Side-chain edits in a nanobody against a tetratricopeptide repeat protein

A helical surface that mixes acidic, basic and nonpolar side chains poses a chemical problem: a binder must cover the greasy patches without stranding charges away from water or a partner. Here that surface belongs to a tetratricopeptide repeat protein from unclassified Euryarchaeota, and the binder is a nanobody. All structures and binding effects are model predictions, and experiments might show otherwise.

Target sequence, possibly one domain of the protein: MARTRKASHDFPTDEDFVDTLRARLRGDPTDLDGLMALGVWLLDRDQPDKALECFHRITRKDAAYPGIWRLKARAFEALGDHESADLCRKRGLDKHS

Starting nanobody: EVQLVESGGGLVQPGGSLRLSCAASGRTFRYYEMGWFRQAPGQEREFVALISAFLDFTDYSDSAKGRFTISRDNAKNTVYLQMNSLKPEDTGVYFCAAMSLTSDEYDYWGQGTQVTVSS

The two are predicted to dock like this:
């Protein structure tokens, strides 16, 4: 059992990390590395819909950002939308080929 | 596929307000970034505002900042544009548009609603 975050401490932590990234992104909406970090963190916390938004903001700025279409596909797979995941994987091939 | 229908346009005096609505139908409104664009006669269509699919992130053109507010109601599949302090320069046809999160372009467009700001 993973009981590690009952009392957030050293902030950790989930919410402090997210709040810090959100503040960075409010100040610089084109911080693609910050968006990537937030999106991956959200995906790891079973929030694929919010992760998709982060990844979409990356593709809006740079549709050739390395690995971004695979990350979108992973998020769609987590949502059970396999058709959208397939479309994202195809777009990743187009942008890198 | 997504179908978009705008409403709420009309004639208003300078300094007045209007609220535009965009009703979306089709598969999944939730997974779309929504935008408002406008076009005056003889001019190119220009960006006005956008709202993200999830995190309620918004962005505005310079001319819209401080006067216009975009919002969305996912339960009603509707996007709104509240326009305050209207100026004659805001006159034009206003279009709602949708971008799928599998795309990097606005692929779906409404037919537009006319906004006229004149004394």
């Amino acid at each position: 059992m993973a009981r590690t975050r009952k009392a957030s401490h050293d902030f950790p932590t989930d919410e402090d990390f997210v709040d810090t990234l959100r503040a960075r992104l409010r100040g610089d909406p084109t911080d693609l590395d910050g968006l990537m970090a937030l999106g991956v963190w959200l995906l790891d916390r079973d929030q694929p819909d919010k992760a998709l938004e982060c990844f979409h903001r990356i593709t809006r700025k740079d549709a050739a950002y390395p690995g971004i279409w695979r990350l979108k596909a992973r998020a769609f797979e987590a949502l059970g939308d396999h058709e959208s995941a397939d479309l994202c994987r195809k777009r990743g091939l187009d942008k890198h080929s | 596929e997504v179908q978009l229908v705008e409403s709420g346009g009309g004639l208003v005096q300078p300094g007045g307000s209007l609220r535009l609505s965009c009703a979306a139908s089709g598969r999944t409104f939730r997974y779309y970034e929504m935008g408002w664009f406008r076009q005056a006669p003889g001019q190119e269509r220009e960006f006005v505002a956008l709202i993200s699919a999830f995190l309620d992130f918004t962005d505005y053109s310079d001319s819209a900042k401080g006067r216009f507010t975009i919002s969305r109601d996912n339960a009603k599949n509707t996007v709104y544009l509240q326009m305050n302090s209207l100026k004659p320069e805001d006159t034009g046809v206003y279009f709602c548009a949708a971008m799928s999160l599998t795309s990097d372009e606005y692929d779906y467009w409404g037919q537009g609603t006319q906004v006229t700001v004149s004394s």

Numbering is sequential along each chain and follows no antibody scheme. Each candidate edits the baseline, meaning the best nanobody so far, and is compared with it. Edits carry forward only where stated.

(1) T102→S edits a CDR3 threonine that rests against target F76, S84, L87 and C88 and makes a backbone hydrogen bond to R91. The modelled interaction is essentially unchanged. Serine keeps all but the L87 and C88 contacts, suggesting that the threonine methyl adds little.

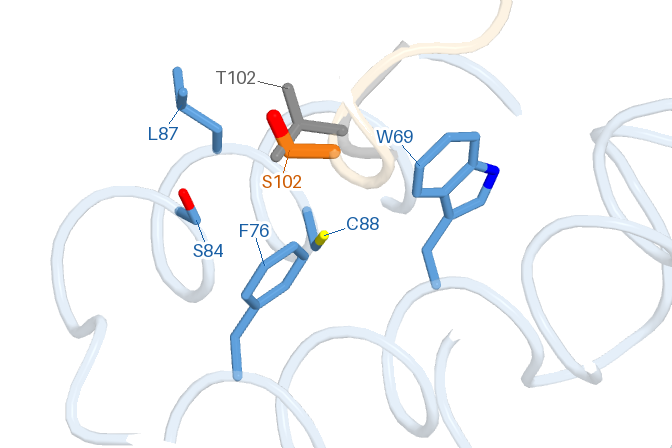
T102→S is shown near target F76, S84, L87 and C88, with the old side chain gray, the new one orange and target residues blue. In every panel, a dashed line is a polar contact in that particular model; some don't hold up in repeat predictions, and the text doesn't count them.

(2) E33→H replaces a CDR1 glutamate that hydrogen-bonds to target H56 and forms a salt bridge with R60. The modelled interaction gets weaker. No reliable pose emerges, but losing the negative charge opposite R60 is a plausible cause.

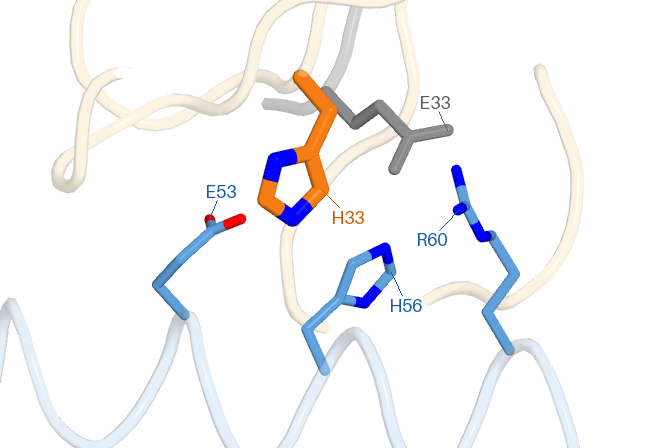
E33→H is shown with target E53, H56 and R60.

(3) E33→Q gives the same partner of target H56 and R60 a neutral amide. Again the modelled interaction weakens, and the binder's placement is uncertain. Glutamine preserves glutamate's size and can hydrogen-bond, so charge is probably what both replacements lack.

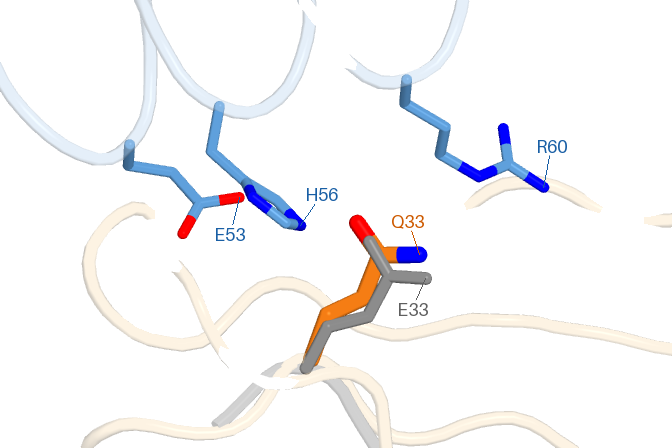
Target E53, H56 and R60 accompany E33→Q.

(4) Y31→Q removes a CDR1 ring that only grazes target D81. The result is a weaker modelled interaction. The new contacts cannot be assigned with confidence, and the marginal old one does not explain the loss.

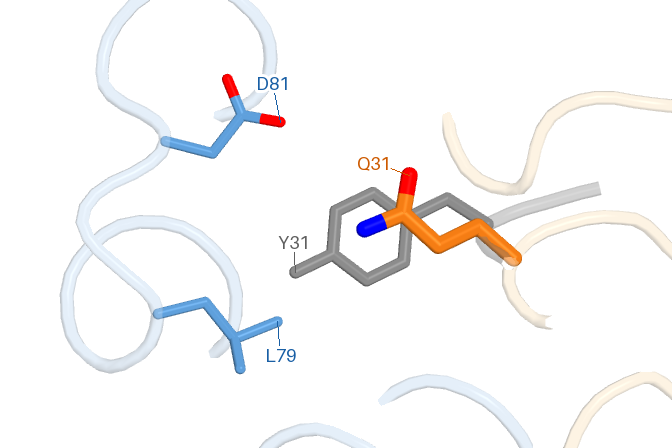
Y31→Q appears beside target L79 and D81.

(5) A53→L enlarges a CDR2 residue whose backbone hydrogen-bonds to target E53. The modelled interaction holds about level. That bond persists, as suits a contact needing no particular side chain, although neighbouring binder F54 loses touch with target L52.

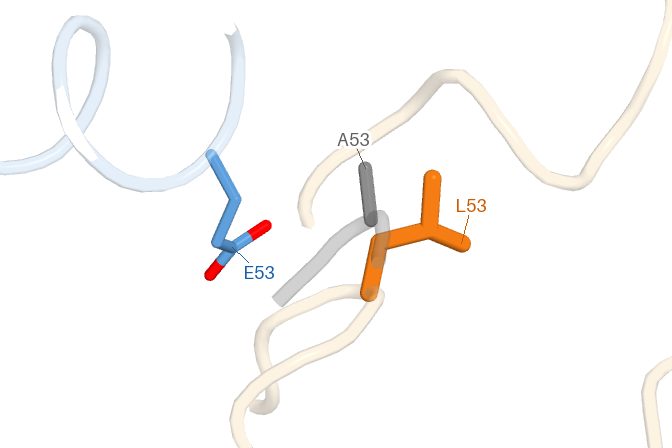
A53→L is drawn with target E53.

(6) S103→G strips the side chain from a CDR3 serine lying at the fringe of target H56, W69, K72 and R91. This weakens the modelled interaction and leaves no trustworthy pose. Glycine may make the loop too flexible to hold its shape.

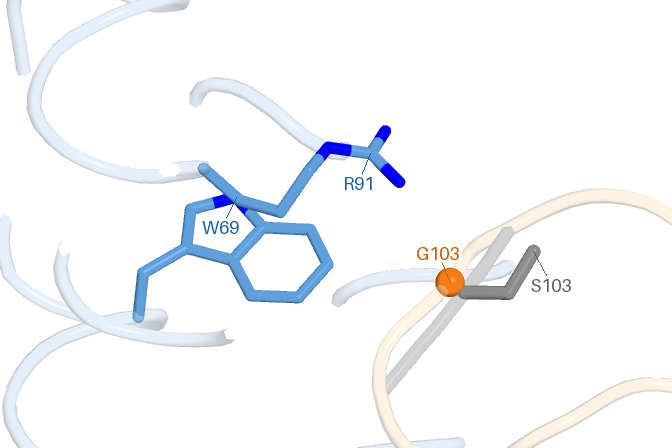
S103→G is shown near target W69 and R91.

(7) L55→M changes a CDR2 leucine lying against target K50 and E53. The modelled interaction gets stronger, and M55 enters the baseline. Methionine touches the same residues, so the contacts give no clear reason; its unbranched chain may fit more easily along theirs.

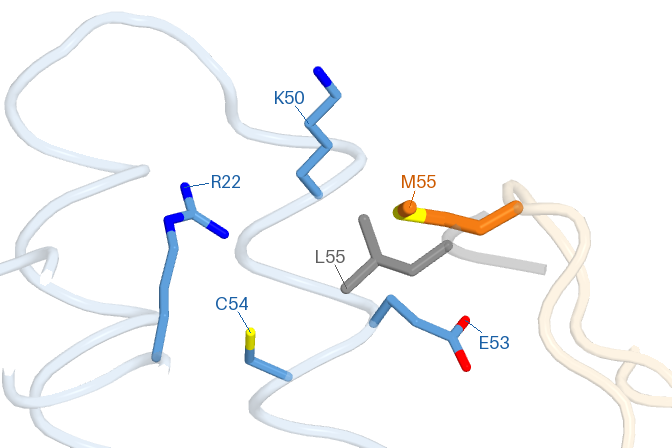
L55→M appears with target R22, K50, E53 and C54.

(8) F57→Y and D104→T come together. In this baseline, CDR2 F57 lies against target R57, while CDR3 D104 touches target A63 and forms a salt bridge with R91. The pair strengthens the modelled interaction, and both are kept. Y57 still meets R57, and T104 exchanges the aspartate's contacts for packing against target W69. That packing or the added tyrosine hydroxyl could help, but this candidate cannot separate them.

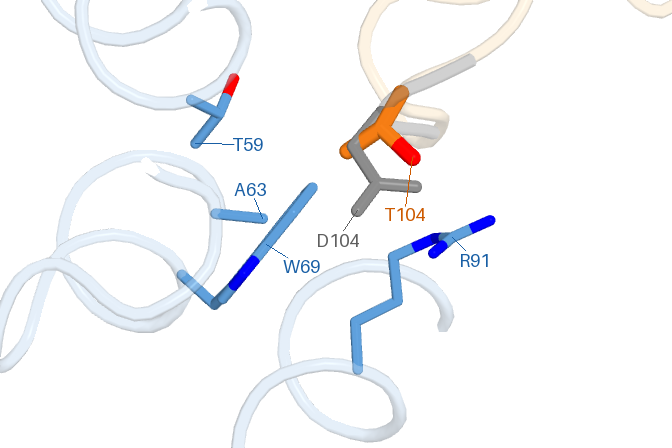
D104→T is drawn among target T59, A63, W69 and R91.

(9) F54→V shrinks a CDR2 side chain that covers target D49, L52 and E53. Little changes in the strength of the modelled interaction, so F54 stays. Valine touches D49 and makes a backbone hydrogen bond to E53, suggesting that the ring is dispensable.

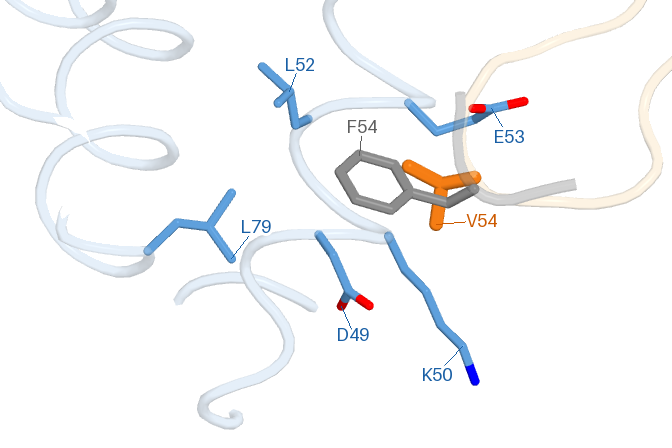
F54→V is shown with target D49, K50, L52, E53 and L79.

(10) L101→Y replaces a CDR3 leucine that sits against target L52, H56 and F76, with a backbone hydrogen bond to K72. The modelled interaction becomes much stronger, and Y101 carries forward. Tyrosine retains those contacts and also reaches target E53, packing against it and hydrogen-bonding to it. Elsewhere, binder Y31 gains contact with target L52, and binder E33 with target R60. The ring probably fills the nonpolar patch while delivering its hydroxyl to the carboxylate.

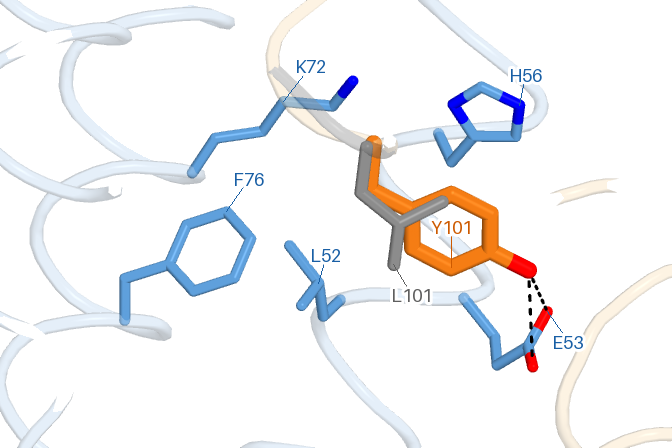
L101→Y appears among target L52, E53, H56, K72 and F76.

(11) F54→V recurs on the new baseline, where F54 touches target D49 and E53 and its backbone hydrogen-bonds to E53. This time the modelled interaction strengthens, and V54 is retained. Valine keeps these contacts and adds target K50; binder M55 also gains contact with K50, and binder Y31 with target D49. Only Y101 distinguishes this from candidate 9, so the smaller residue may allow a closer fit once that tyrosine is present.

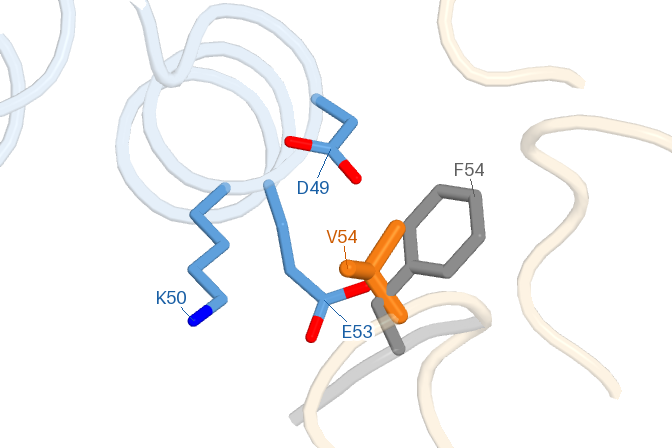
F54→V is drawn beside target D49, K50 and E53.

(12) Y31→W enlarges the CDR1 ring, which now lies across target D49, L52, F76 and L79. A weaker modelled interaction follows. Tryptophan reaches the same residues, but target E53 loses its backbone bond from binder A53 and its packing with Y101, and binder V54 leaves target K50. The extra bulk seems to displace the other loops.

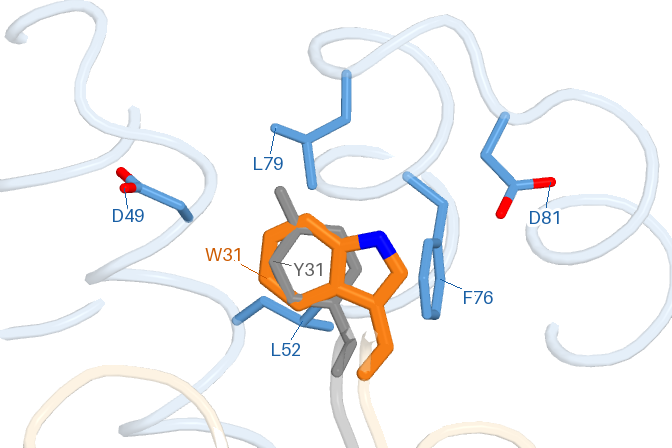
Y31→W is shown with target D49, L52, F76 and L79.

(13) S52→N alters a CDR2 serine that touches and hydrogen-bonds to target E53. The modelled interaction stays about as strong. Asparagine keeps the contact without the hydrogen bond, perhaps tolerably because E53 has other partners.

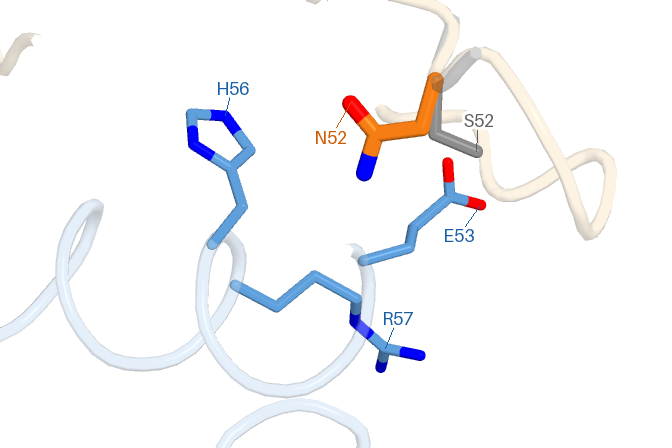
S52→N appears near target E53, H56 and R57.

(14) Y31→N puts a short amide in place of the ring spanning target D49, L52, F76 and L79. The modelled interaction loses strength. Asparagine reaches only L52 and F76. Together with the glutamine and tryptophan results, this suggests that tyrosine offers a suitable size and shape.

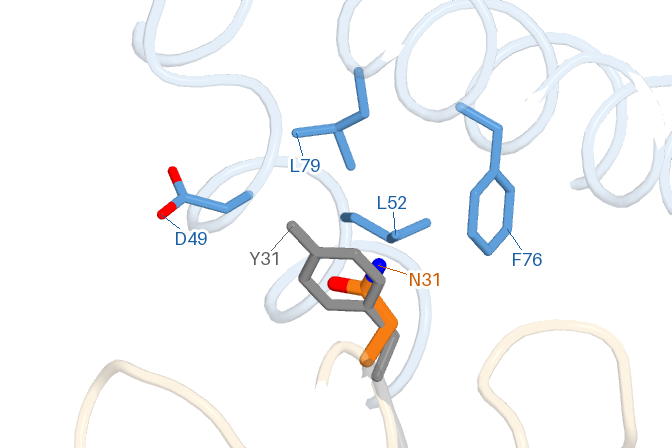
Target D49, L52, F76 and L79 are drawn around Y31→N.

(15) L50→Y and Y101→H are combined. CDR2 L50 scarcely reaches target R60, whereas Y101 contacts target L52, E53, H56, K72 and F76. The modelled interaction is much weaker. Y50 settles against R60, but H101 no longer reaches E53. Binder Y31 also loses target D49 and L52, and binder V54 its packing against E53. The shorter ring at 101 is a plausible cause, though neither edit is tested alone.

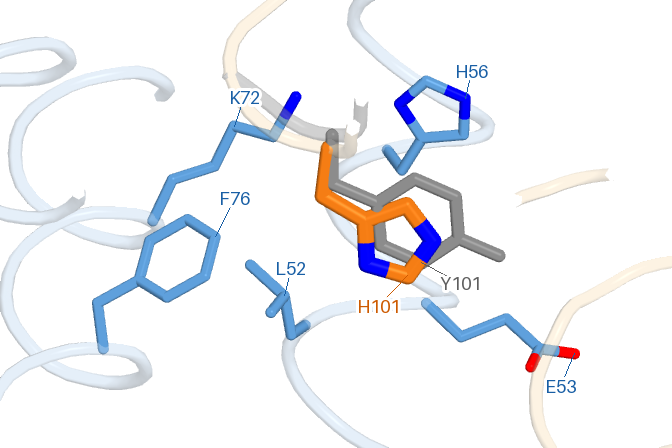
Y101→H is shown with target L52, E53, H56, K72 and F76.

(16) Y101→F removes only the hydroxyl that hydrogen-bonds to target E53. The modelled interaction weakens sharply. Phenylalanine preserves the packing against target L52, E53, H56 and F76 and the backbone bond to K72, which points to the side-chain hydrogen bond as a major part of tyrosine's contribution.

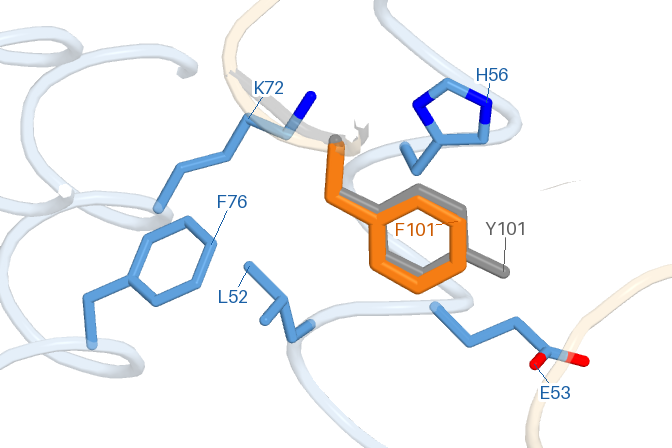
Y101→F appears among target L52, E53, H56, K72 and F76.

(17) T104→D restores the original aspartate where threonine leans on target W69. There is no appreciable change in the modelled interaction, and T104 remains. Aspartate touches target A63 and W69 and forms salt bridges with R91 and K95, which may only repay the cost of shedding water. The tie hints that F57→Y mattered in candidate 8, although the baseline has since changed.

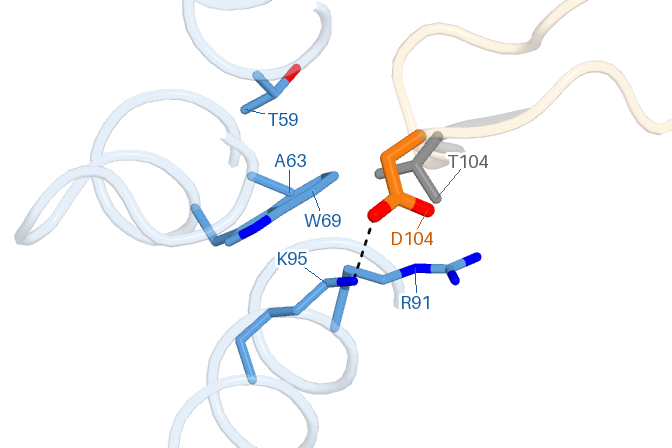
T104→D is drawn with target A63, W69, R91 and K95.

(18) E33→S and Y101→S shorten both the partner of target H56 and R60 and the ring bridging target L52, E53, H56 and F76. The modelled interaction gets far weaker, with no dependable pose. Losing both charge and ring is consistent with the earlier single edits, but their shares are unknown.

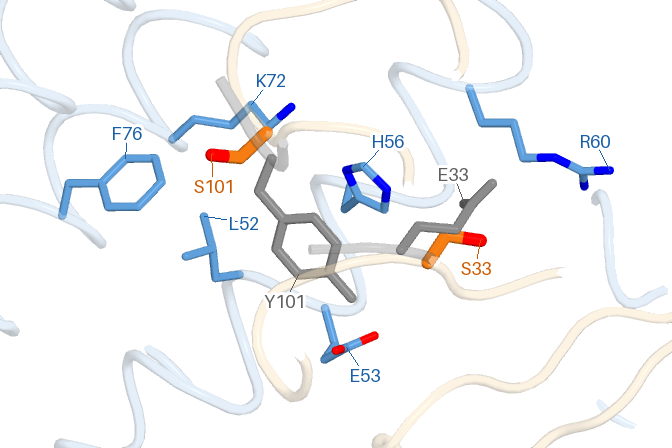
Y101→S and E33→S appear with target L52, E53, H56, R60, K72 and F76.

(19) Y101→K substitutes a flexible, positive side chain for the ring that hydrogen-bonds to target E53. This greatly weakens the modelled interaction. Lysine touches the same residues and keeps the backbone bond to target K72, yet forms neither a hydrogen bond nor a salt bridge with E53. Binder M55 gains target C54, while binder Y31 loses target D49, L52 and L79. Opposite charge apparently cannot replace a rigidly positioned hydroxyl.

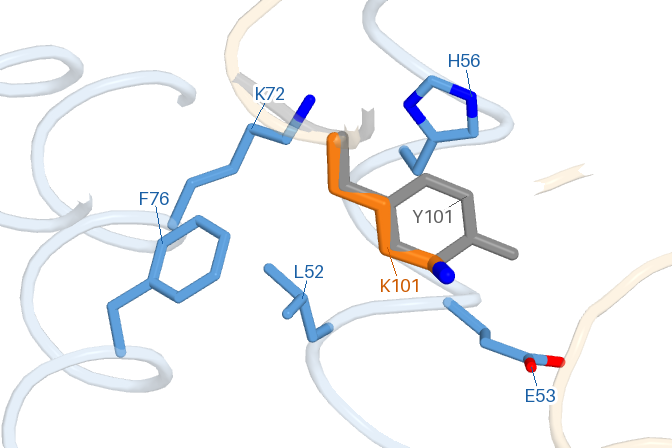
Y101→K is shown beside target L52, E53, H56, K72 and F76.

The best design overall is candidate 11, carrying F54→V, L55→M, F57→Y, L101→Y and D104→T. Its modelled interaction is much stronger than that of the starting nanobody, and its interface is predicted with confidence.

Final nanobody: EVQLVESGGGLVQPGGSLRLSCAASGRTFRYYEMGWFRQAPGQEREFVALISAVMDYTDYSDSAKGRFTISRDNAKNTVYLQMNSLKPEDTGVYFCAAMSYTSTEYDYWGQGTQVTVSS

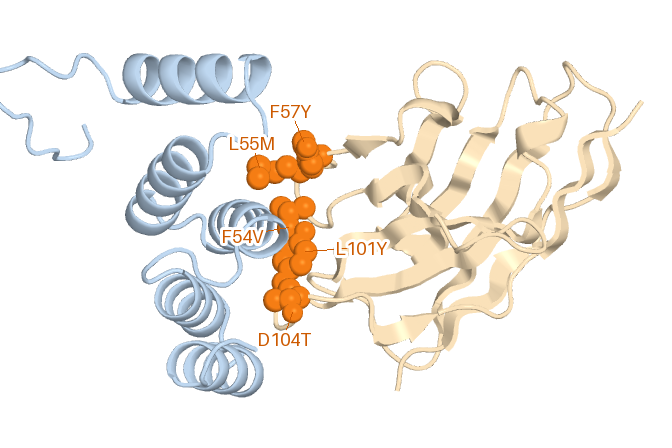
The final complex shows the target in pale blue and the binder in pale orange, with side chains that differ from the start as orange spheres.

Above all, the predictions favor tyrosine at binder position 101, with its ring against target L52, H56 and F76 and its hydroxyl bonded to E53. In CDR1 they favor a negative glutamate at 33, facing target H56 and R60, and tyrosine at 31, across target D49, L52, F76 and L79. CDR2 surrounds target E53 with hydrogen bonds, largely from the backbone. Methionine is preferred at 55 and, once Y101 is present, compact valine at 54. Binder Y57 lies against target P29 and R57, though its own benefit is not isolated.

Binder positions 52, 53, 102 and 104 tolerate the single edits tried, and added salt bridges at 104 bring no predicted gain. The predictions argue against removing the charge at 33, shrinking or enlarging the ring at 31, placing glycine at 103 and, most strongly, giving up the tyrosine hydroxyl at 101.